# Nanobody swaps against a putative DNA-invertase

The target was a Georgenia protein annotated as a putative DNA-invertase from lambdoid prophage Rac, possibly a single domain of it.

Target sequence: MTRLGYVRVDRLGDDDSDQHEALRRAGVRRANIFTDTASSTTTASSRPGWRLLLEELRPGDTVVVSRLSTLGGDPTDVALTLGALELMGASVRAVHEGLDTGERPGPTLEALAVMLAPSPPTLKPSAA

Starting nanobody: EVQLVESGGGLVQAGGSLRLSCVASGINSDLILMAWYRQPPGNERDWVATINRKRTNYADSVKGRFTVSRDNAKNTLYLQMNSLEPEDTATYYCWDYLNRIWGQGTLVTVSS

Co-folded model of the target and the binder:
């Protein structure tokens, strides 16, 4: 099982040292870091480095980002991206938020992904 | 514009098999990550299986009975469903991550 890292900067040459330090401290090897130069408002699925990460993703892998917002252009896109990773059986670690879905995936993350899906699901009637 | 159209649903007896198809049409048919969901009558949509270009992942309830595959030349995603049980009765949907769209659904009814 592999830790895959993802880094995004607005412009080529922007300082990405904080993101790389976060990934390094989380145990992500440099060879496993995928990088994009793209506006923070672009959807994750439109970013070439992100698409390459998705092609390499296997069940049991962990995707590591410095912050959750790196995973999408807005909160809905972040939620969709988190859902897609979970559907592939991948865990997510957002270093600055202290989130790690692989250790104890919270109902909050699952509920957020469901609530933000493009077609809202019927809420489970038996939820207590 | 990209559209997803499911087909192959119908009535089948328990223990039977069906093969569902999801045909993607449109100019952006790079299907990097897709999933099958199902919605049993009166319930929420449940995840069934996911496929990227290289790997698949299945819900525990269908593992060993269902197989996802794709035909890139036809831009089609398949769901082979074997050993069907009445609890597999649902409307089955395909979902595309890249284009953020759902198909219209195809109904599968498994009778006892």
């Amino acid at each position: 099982m592999t830790r895959l890292g993802y880094v995004r900067v607005d412009r080529l040459g922007d300082d990405d040292s904080d993101q790389h330090e976060a990934l390094r401290r989380a145990g992500v090897r440099r060879a496993n870091i995928f990088t994009d130069t793209a506006s923070s408002t672009t959807t994750a699925s439109s970013r070439p480095g992100w698409r390459l990460l998705l092609e390499e993703l296997r069940p049991g892998d962990t995707v590591v980002v410095s912050r959750l917002s790196t995973l999408g252009g807005d909160p809905t896109d972040v939620a969709l991206t988190l859902g897609a990773l979970e559907l592939m059986g991948a865990s997510v670690r957002a270093v600055h938020e202290g989130l790690d879905t692989g250790e104890r995936p919270g109902p909050t993350l699952e509920a957020l992904a469901v609530m933000l899906a493009p077609s809202p699901p019927t809420l489970k009637p038996s939820a207590a | 514009e990209v559209q997803l159209v499911e087909s192959g649903g119908g009535l089948v007896q328990a223990g039977g098999s069906l093969r569902l198809s999801c045909v993607a049409s449109g100019i952006n048919s790079d299907l990097i990550l897709m999933a099958w969901y199902r919605q049993p009558p009166g319930n929420e949509r449940d995840w069934v299986a996911t496929i990227n270009r290289k790997r698949t992942n299945y819900a525990d309830s269908v593992k060993g009975r269902f197989t996802v595959s794709r035909d890139n030349a036809k831009n089609t995603l398949y769901l082979q469903m074997n050993s069907l049980e009445p609890e597999d009765t649902a409307t089955y949907y395909c979902w595309d991550y890249l284009n953020r769209i759902w198909g219209q659904g195809t109904l599968v009814t498994v009778s006892s």

The site spanned helices and adjoining loops. Target Leu54, Leu80, Ala84, Leu87 and Met88 formed a hydrophobic surface beside the charged Arg51, Glu55, Glu56 and Arg58.

All structures and binding outcomes here were computed, not measured. Each mutant was built from and compared with the best design so far, called the working design.

## 1. Positions 53 and 54

Two CDR2 swaps, arginine 53 to lysine and lysine 54 to glycine, made predicted binding far weaker. Arg53 had formed a salt bridge with target Glu55, and Lys54 another with Glu56. The mutant could not be placed reliably. Glycine removed a charge and probably loosened the loop, though neither swap could be blamed alone.

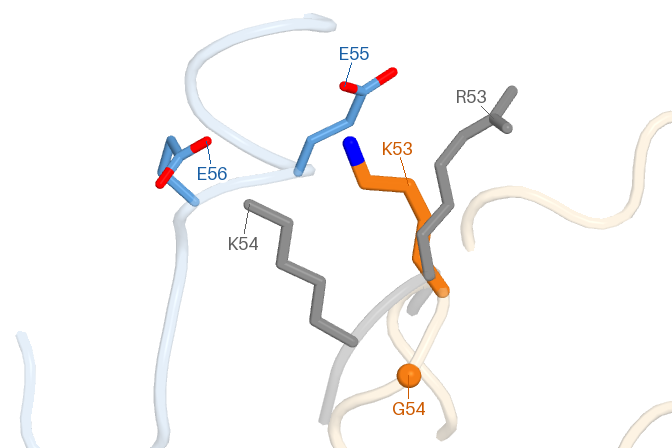
Arginine 53 to lysine and lysine 54 to glycine are overlaid on the earlier pose, with old side chains gray, new ones orange, and target Glu55 and Glu56 blue. Only one of the repeated predictions is pictured each time, with dashes for its possible hydrogen bonds; a bond that most other predictions lack is treated as absent in the text.

## 2. Positions 33 and 55

With leucine 33 to phenylalanine in CDR1 and arginine 55 to valine in CDR2, predicted affinity increased. Phe33 kept leucine's contacts with target Ala84 and Met88 and also reached Leu54 and Leu57. Val55 still lay against target Arg58 and Pro59, without putting a positive charge beside Arg58. Fuller packing, less repulsion or both may have outweighed the loss of binder Tyr97's hydrogen bond to target Trp50. Both swaps were kept.

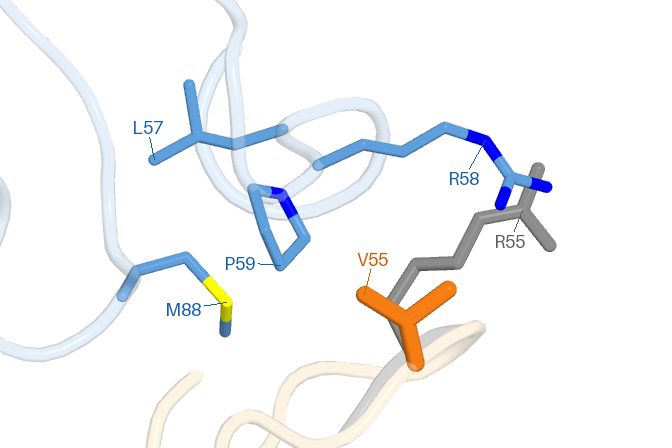
Arginine 55 to valine is shown with target Leu57, Arg58, Pro59 and Met88.

## 3. Positions 57 and 97

This mutant paired asparagine 57 to tryptophan in CDR2 with tyrosine 97 to valine in CDR3, and computed binding went down sharply. Asn57 had hydrogen-bonded to the backbone of target Leu87, while Tyr97 had touched target Ser45, Leu54 and Ala84 and bonded to Thr81. No dependable pose emerged. Tryptophan may have crowded its site, and valine lacked tyrosine's reach and hydroxyl.

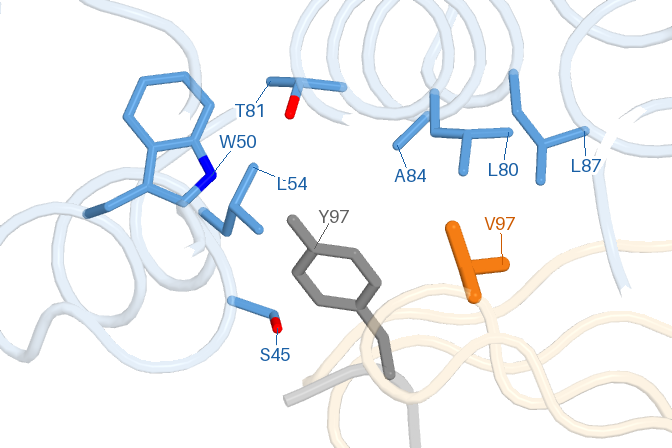
Tyrosine 97 to valine appears among target Ser45, Leu54, Thr81 and Ala84.

## 4. Positions 33 and 98

Phenylalanine 33 to glycine, with leucine 98 to proline in CDR3, was predicted to impair binding severely. Phe33 had covered the hydrophobic surface, and Leu98 had rested on target Ser45 and Arg51, its backbone hydrogen-bonding to Ser45. The new contacts were uncertain, but glycine left no side chain for packing, and proline could have disrupted that backbone bond.

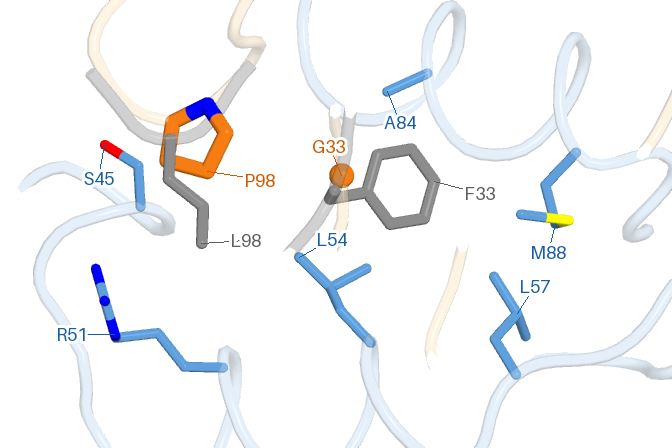
Phenylalanine 33 to glycine and leucine 98 to proline are laid onto the earlier pose near target Ser45, Arg51, Leu54 and Met88.

## 5. Position 53

Swapping arginine 53 to serine left predicted affinity essentially unchanged. In the working design, Arg53 only grazed target Glu55, and serine did likewise, suggesting that the starting salt bridge was dispensable. Elsewhere, binder Trp102 met target Ala117, and binder Lys54 approached the like charge of target Arg58. The swap was not kept.

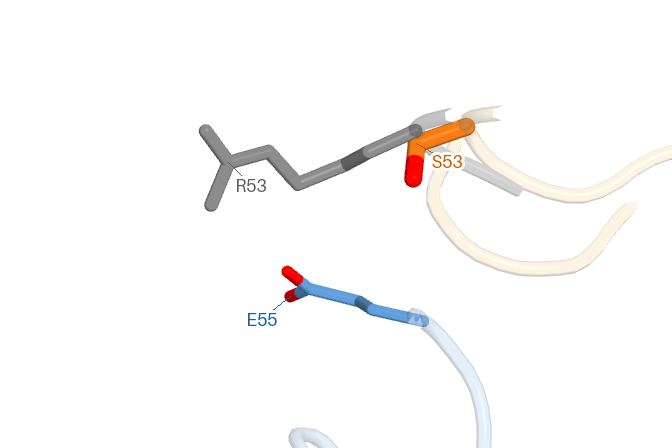
Arginine 53 to serine is shown beside target Glu55.

## 6. Position 54

After the single swap of lysine 54 to histidine, predicted affinity fell steeply. Lysine had formed a salt bridge with target Glu56, and the mutant had no trustworthy pose. Histidine, shorter and mostly uncharged at neutral pH, was probably a poor partner for that carboxylate.

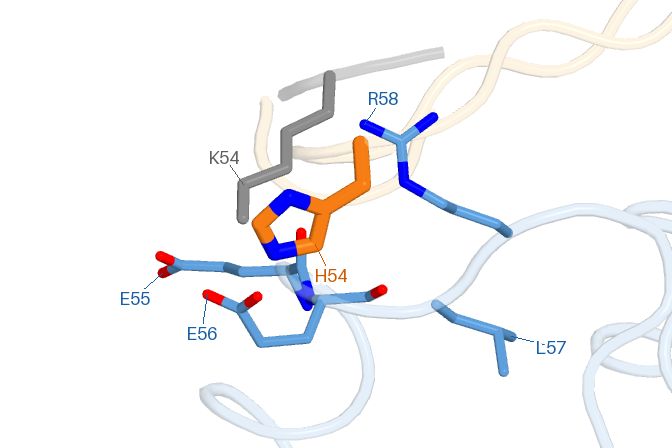
Lysine 54 to histidine is superimposed on the earlier pose by target Glu55, Glu56 and Arg58.

## 7. Positions 33 and 98

Phenylalanine 33 to valine and leucine 98 to tyrosine together gave much weaker predicted binding. The mutant's placement was unresolved. Valine may have been too short to span target Leu54, Ala84 and Met88 as the ring had, and tyrosine may have fitted poorly into leucine's space against target Ser45 and Arg51.

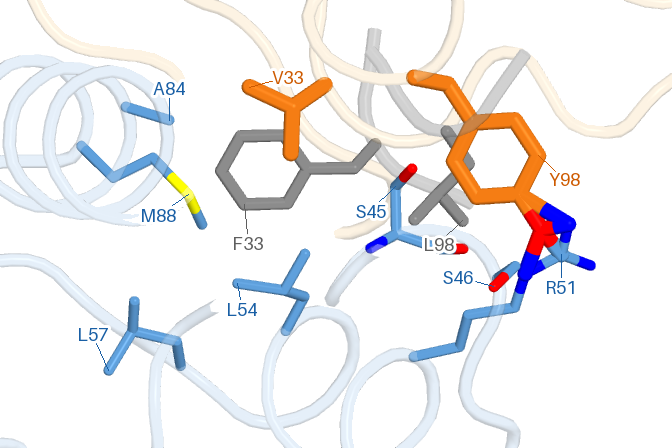
Leucine 98 to tyrosine and phenylalanine 33 to valine appear with target Ser45, Arg51, Leu54 and Met88.

## 8. Position 56

With threonine 56 to alanine in CDR2, computed binding went up. Threonine had made no consistent target contact, and alanine only brushed target Pro59, so the contacts did not explain the gain. Removing a beta-branched side chain perhaps eased the loop's conformation. Ala56 joined the working design.

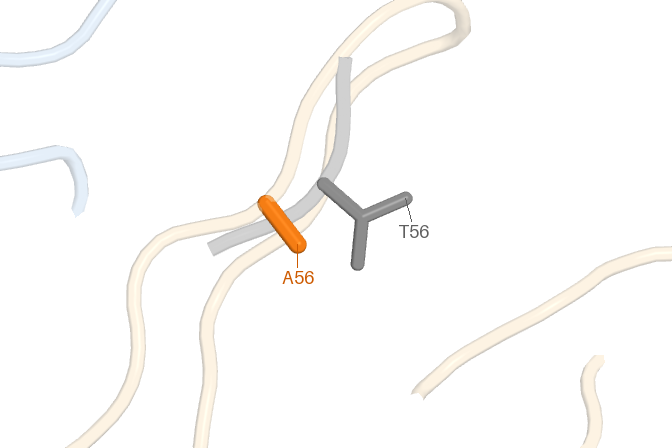
Threonine 56 to alanine is shown with no target residue near enough to draw.

## 9. Positions 52 and 97

The swaps were asparagine 52 to lysine in CDR2 and tyrosine 97 to valine, and predicted affinity decreased greatly. Asn52 had touched target Met88 and hydrogen-bonded to the backbone of Leu54 and Leu57. No reliable complex was obtained. A long, charged lysine seemed unlikely to reproduce the compact amide's bonds, but losing the Tyr97 ring could also have been responsible.

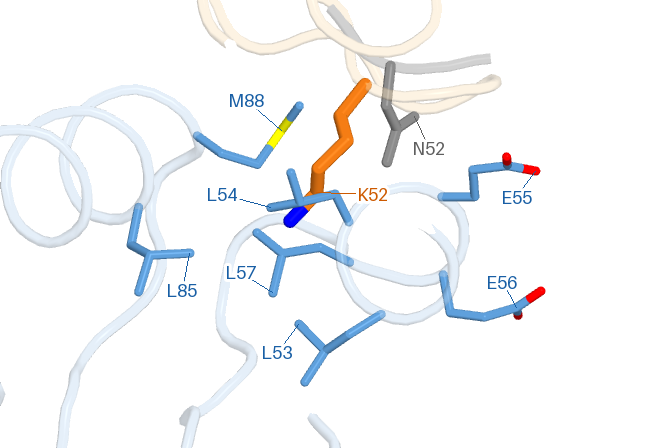
Asparagine 52 to lysine is overlaid on the earlier pose among target Leu54, Leu57 and Met88.

## 10. Positions 33 and 54

Combining phenylalanine 33 to isoleucine with lysine 54 to histidine made predicted binding weaker. Ile33 retained target Leu54 and Met88 but lost Ala84, while His54 gave up the bridge to target Glu56 and merely skimmed Glu55. Binder Ile32 gained target Leu54, and binder Trp102 left target Ser119. Reduced packing and the missing charge plausibly contributed, though why this mutant suffered less than the earlier His54 mutant was unclear.

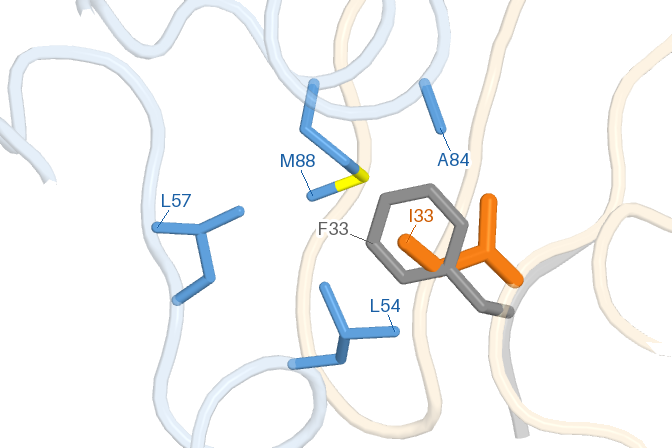
Phenylalanine 33 to isoleucine is shown against target Leu54, Leu57, Ala84 and Met88.

## 11. Positions 30 and 33

Two CDR1 swaps, aspartate 30 to glutamate and phenylalanine 33 to tryptophan, sent computed binding far down. Asp30 had made only glancing contact with target Arg51, whereas Phe33 had sat against target Leu54, Ala84 and Met88. Tryptophan may have overfilled that space, but without a credible pose or separate mutants the cause stayed open.

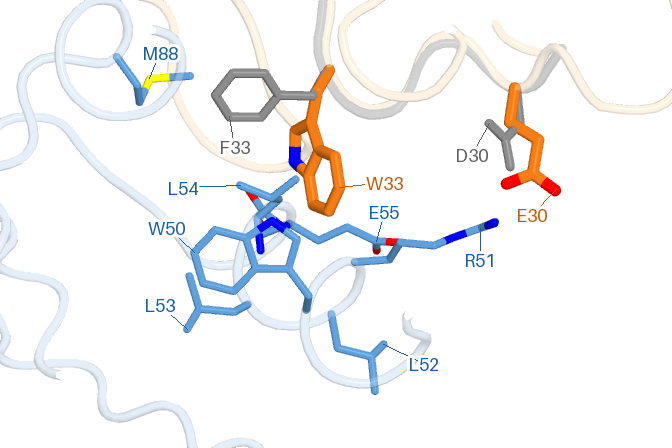
Phenylalanine 33 to tryptophan and aspartate 30 to glutamate are laid onto the earlier pose near target Arg51, Leu54 and Met88.

## 12. Positions 54 and 97

Lysine 54 to glycine plus tyrosine 97 to tryptophan was predicted to impair binding greatly. The binding geometry was uncertain. Glycine could not replace the salt bridge to target Glu56, and the larger indole may not have suited tyrosine's place beside target Leu54, Thr81 and Ala84.

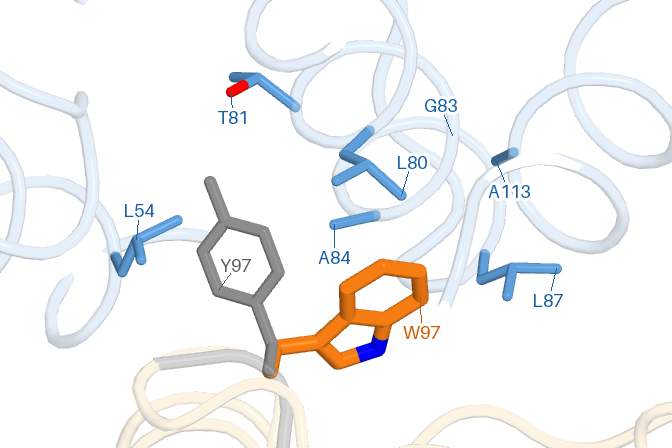
Tyrosine 97 to tryptophan is superimposed on the earlier pose with target Leu54, Leu80, Thr81 and Ala84.

## 13. Positions 51 and 100

With isoleucine 51 to phenylalanine in CDR2 and arginine 100 to methionine in CDR3, predicted affinity fell sharply. Met100 kept arginine's packing against target Leu80 but lost its salt bridge to Asp77. Residue 51 scarcely met target Met88 in either form, so the added ring may instead have strained the nanobody itself. The two effects could not be separated.

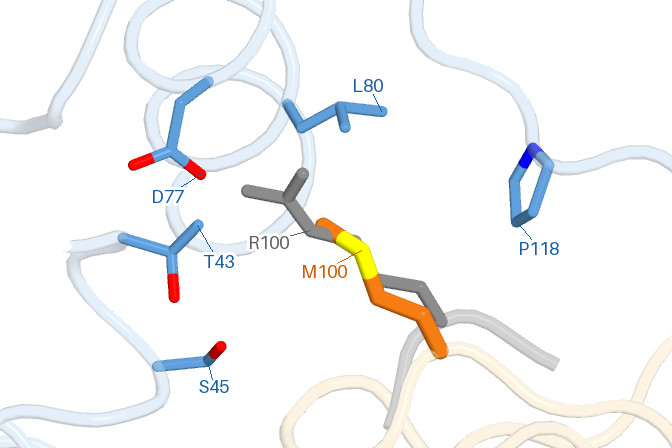
Arginine 100 to methionine appears near target Asp77, Leu80 and Pro118.

## 14. Positions 54 and 98

This mutant carried lysine 54 to asparagine and leucine 98 to tyrosine, and predicted binding was far weaker. It yielded no convincing pose. Neutral asparagine could not form lysine's salt bridge with target Glu56, and tyrosine again put a bulky ring where leucine had met target Ser45 and Arg51. Either might have accounted for the loss.

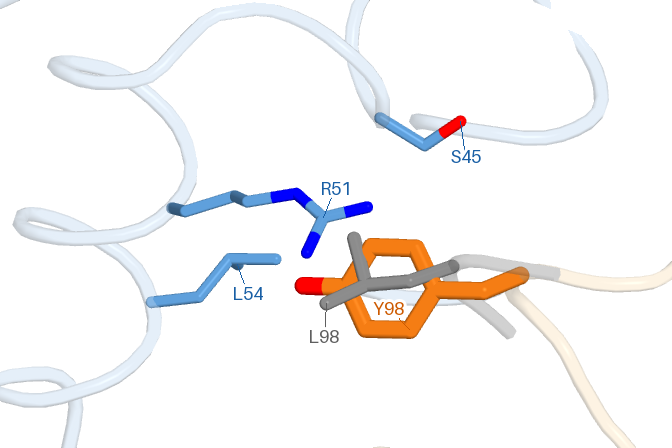
Leucine 98 to tyrosine is shown with target Ser45, Arg51 and Leu54.

## 15. Positions 32 and 100

After isoleucine 32 to leucine in CDR1 and arginine 100 to aspartate, predicted affinity rose. Leu32 kept contact with target Glu55 and added Arg51. Asp100 lost the bridge to target Asp77 and only grazed Leu80 and Thr122, so that bridge appeared unnecessary, casting more suspicion on Phe51 in mutant 13.

Binder Tyr37 gained target Leu87 and binder Trp95 gained target Thr122, while framework Arg45 and Trp102 lost contacts along target Pro118 to Pro120. This repacking may have helped, but neither swap was tested alone. Both were kept.

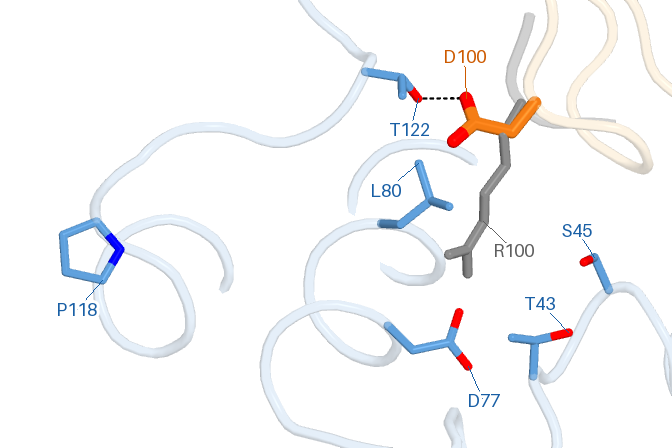
Arginine 100 to aspartate appears with target Asp77, Leu80 and Thr122.

## 16. Position 97

Swapping tyrosine 97 to leucine decreased predicted affinity. Tyrosine had touched target Ser45, Leu54, Leu80 and Ala84 and hydrogen-bonded to Trp50, whereas leucine retained only Ala84. The pose shifted: binder Tyr37, Asn52 and Trp95 lost packing contacts, although binder Phe33 and Arg45 gained others. The ring and hydroxyl thus seemed to help seat the whole nanobody.

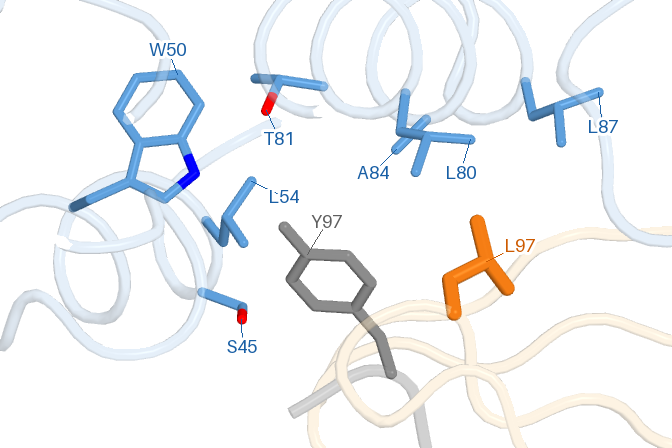
Tyrosine 97 to leucine is shown among target Ser45, Trp50, Leu54, Leu80 and Ala84.

## What the predictions favored

Mutant 15 was the best design, with far stronger predicted binding than the start and a confidently modelled interface. It carried Leu32, Phe33, Val55, Ala56 and Asp100.

Final nanobody: EVQLVESGGGLVQAGGSLRLSCVASGINSDLLFMAWYRQPPGNERDWVATINRKVANYADSVKGRFTVSRDNAKNTLYLQMNSLEPEDTATYYCWDYLNDIWGQGTLVTVSS

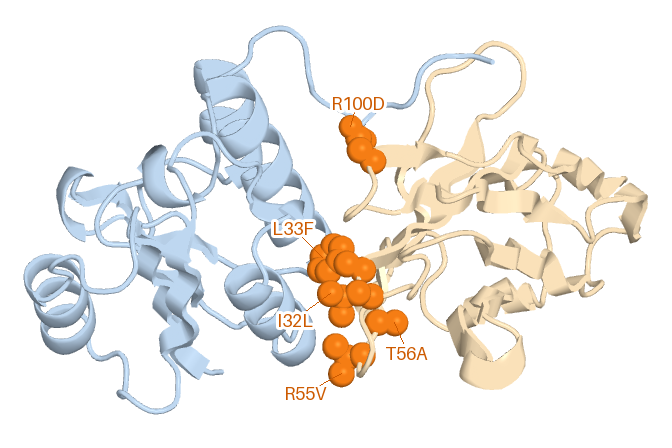
The final complex shows the target in pale blue and the binder in pale orange, with side chains that differ from the start as orange spheres.

On the target's hydrophobic surface, the predictions favored single aromatic rings: binder Phe33 against target Leu54, Ala84 and Met88, and binder Tyr97, whose hydrogen bond went to target Trp50 or Thr81 depending on the design. Mutants with smaller or larger residues there fared worse, though only position 97 was tested alone. Binder Leu32 and Leu98 added aliphatic packing around target Arg51. Binder Tyr37, Trp47 and Trp95, never varied, covered target Leu87 and Leu80.

In CDR2, the predictions favored a long, positive side chain at 54 for target Glu56, and every mutant lacking that lysine fared worse. The best design also kept compact polar residues, Thr50, Asn52 and Asn57, bonded to the target backbone, with neutral Val55 beside target Arg58 and a small Ala56. Salt bridges from binder positions 53 and 100 appeared dispensable.

On the less certain evidence of paired swaps, the predictions favored avoiding a positive charge at binder position 55, extra bulk at 51, 52 or 57, and proline or tyrosine at 98.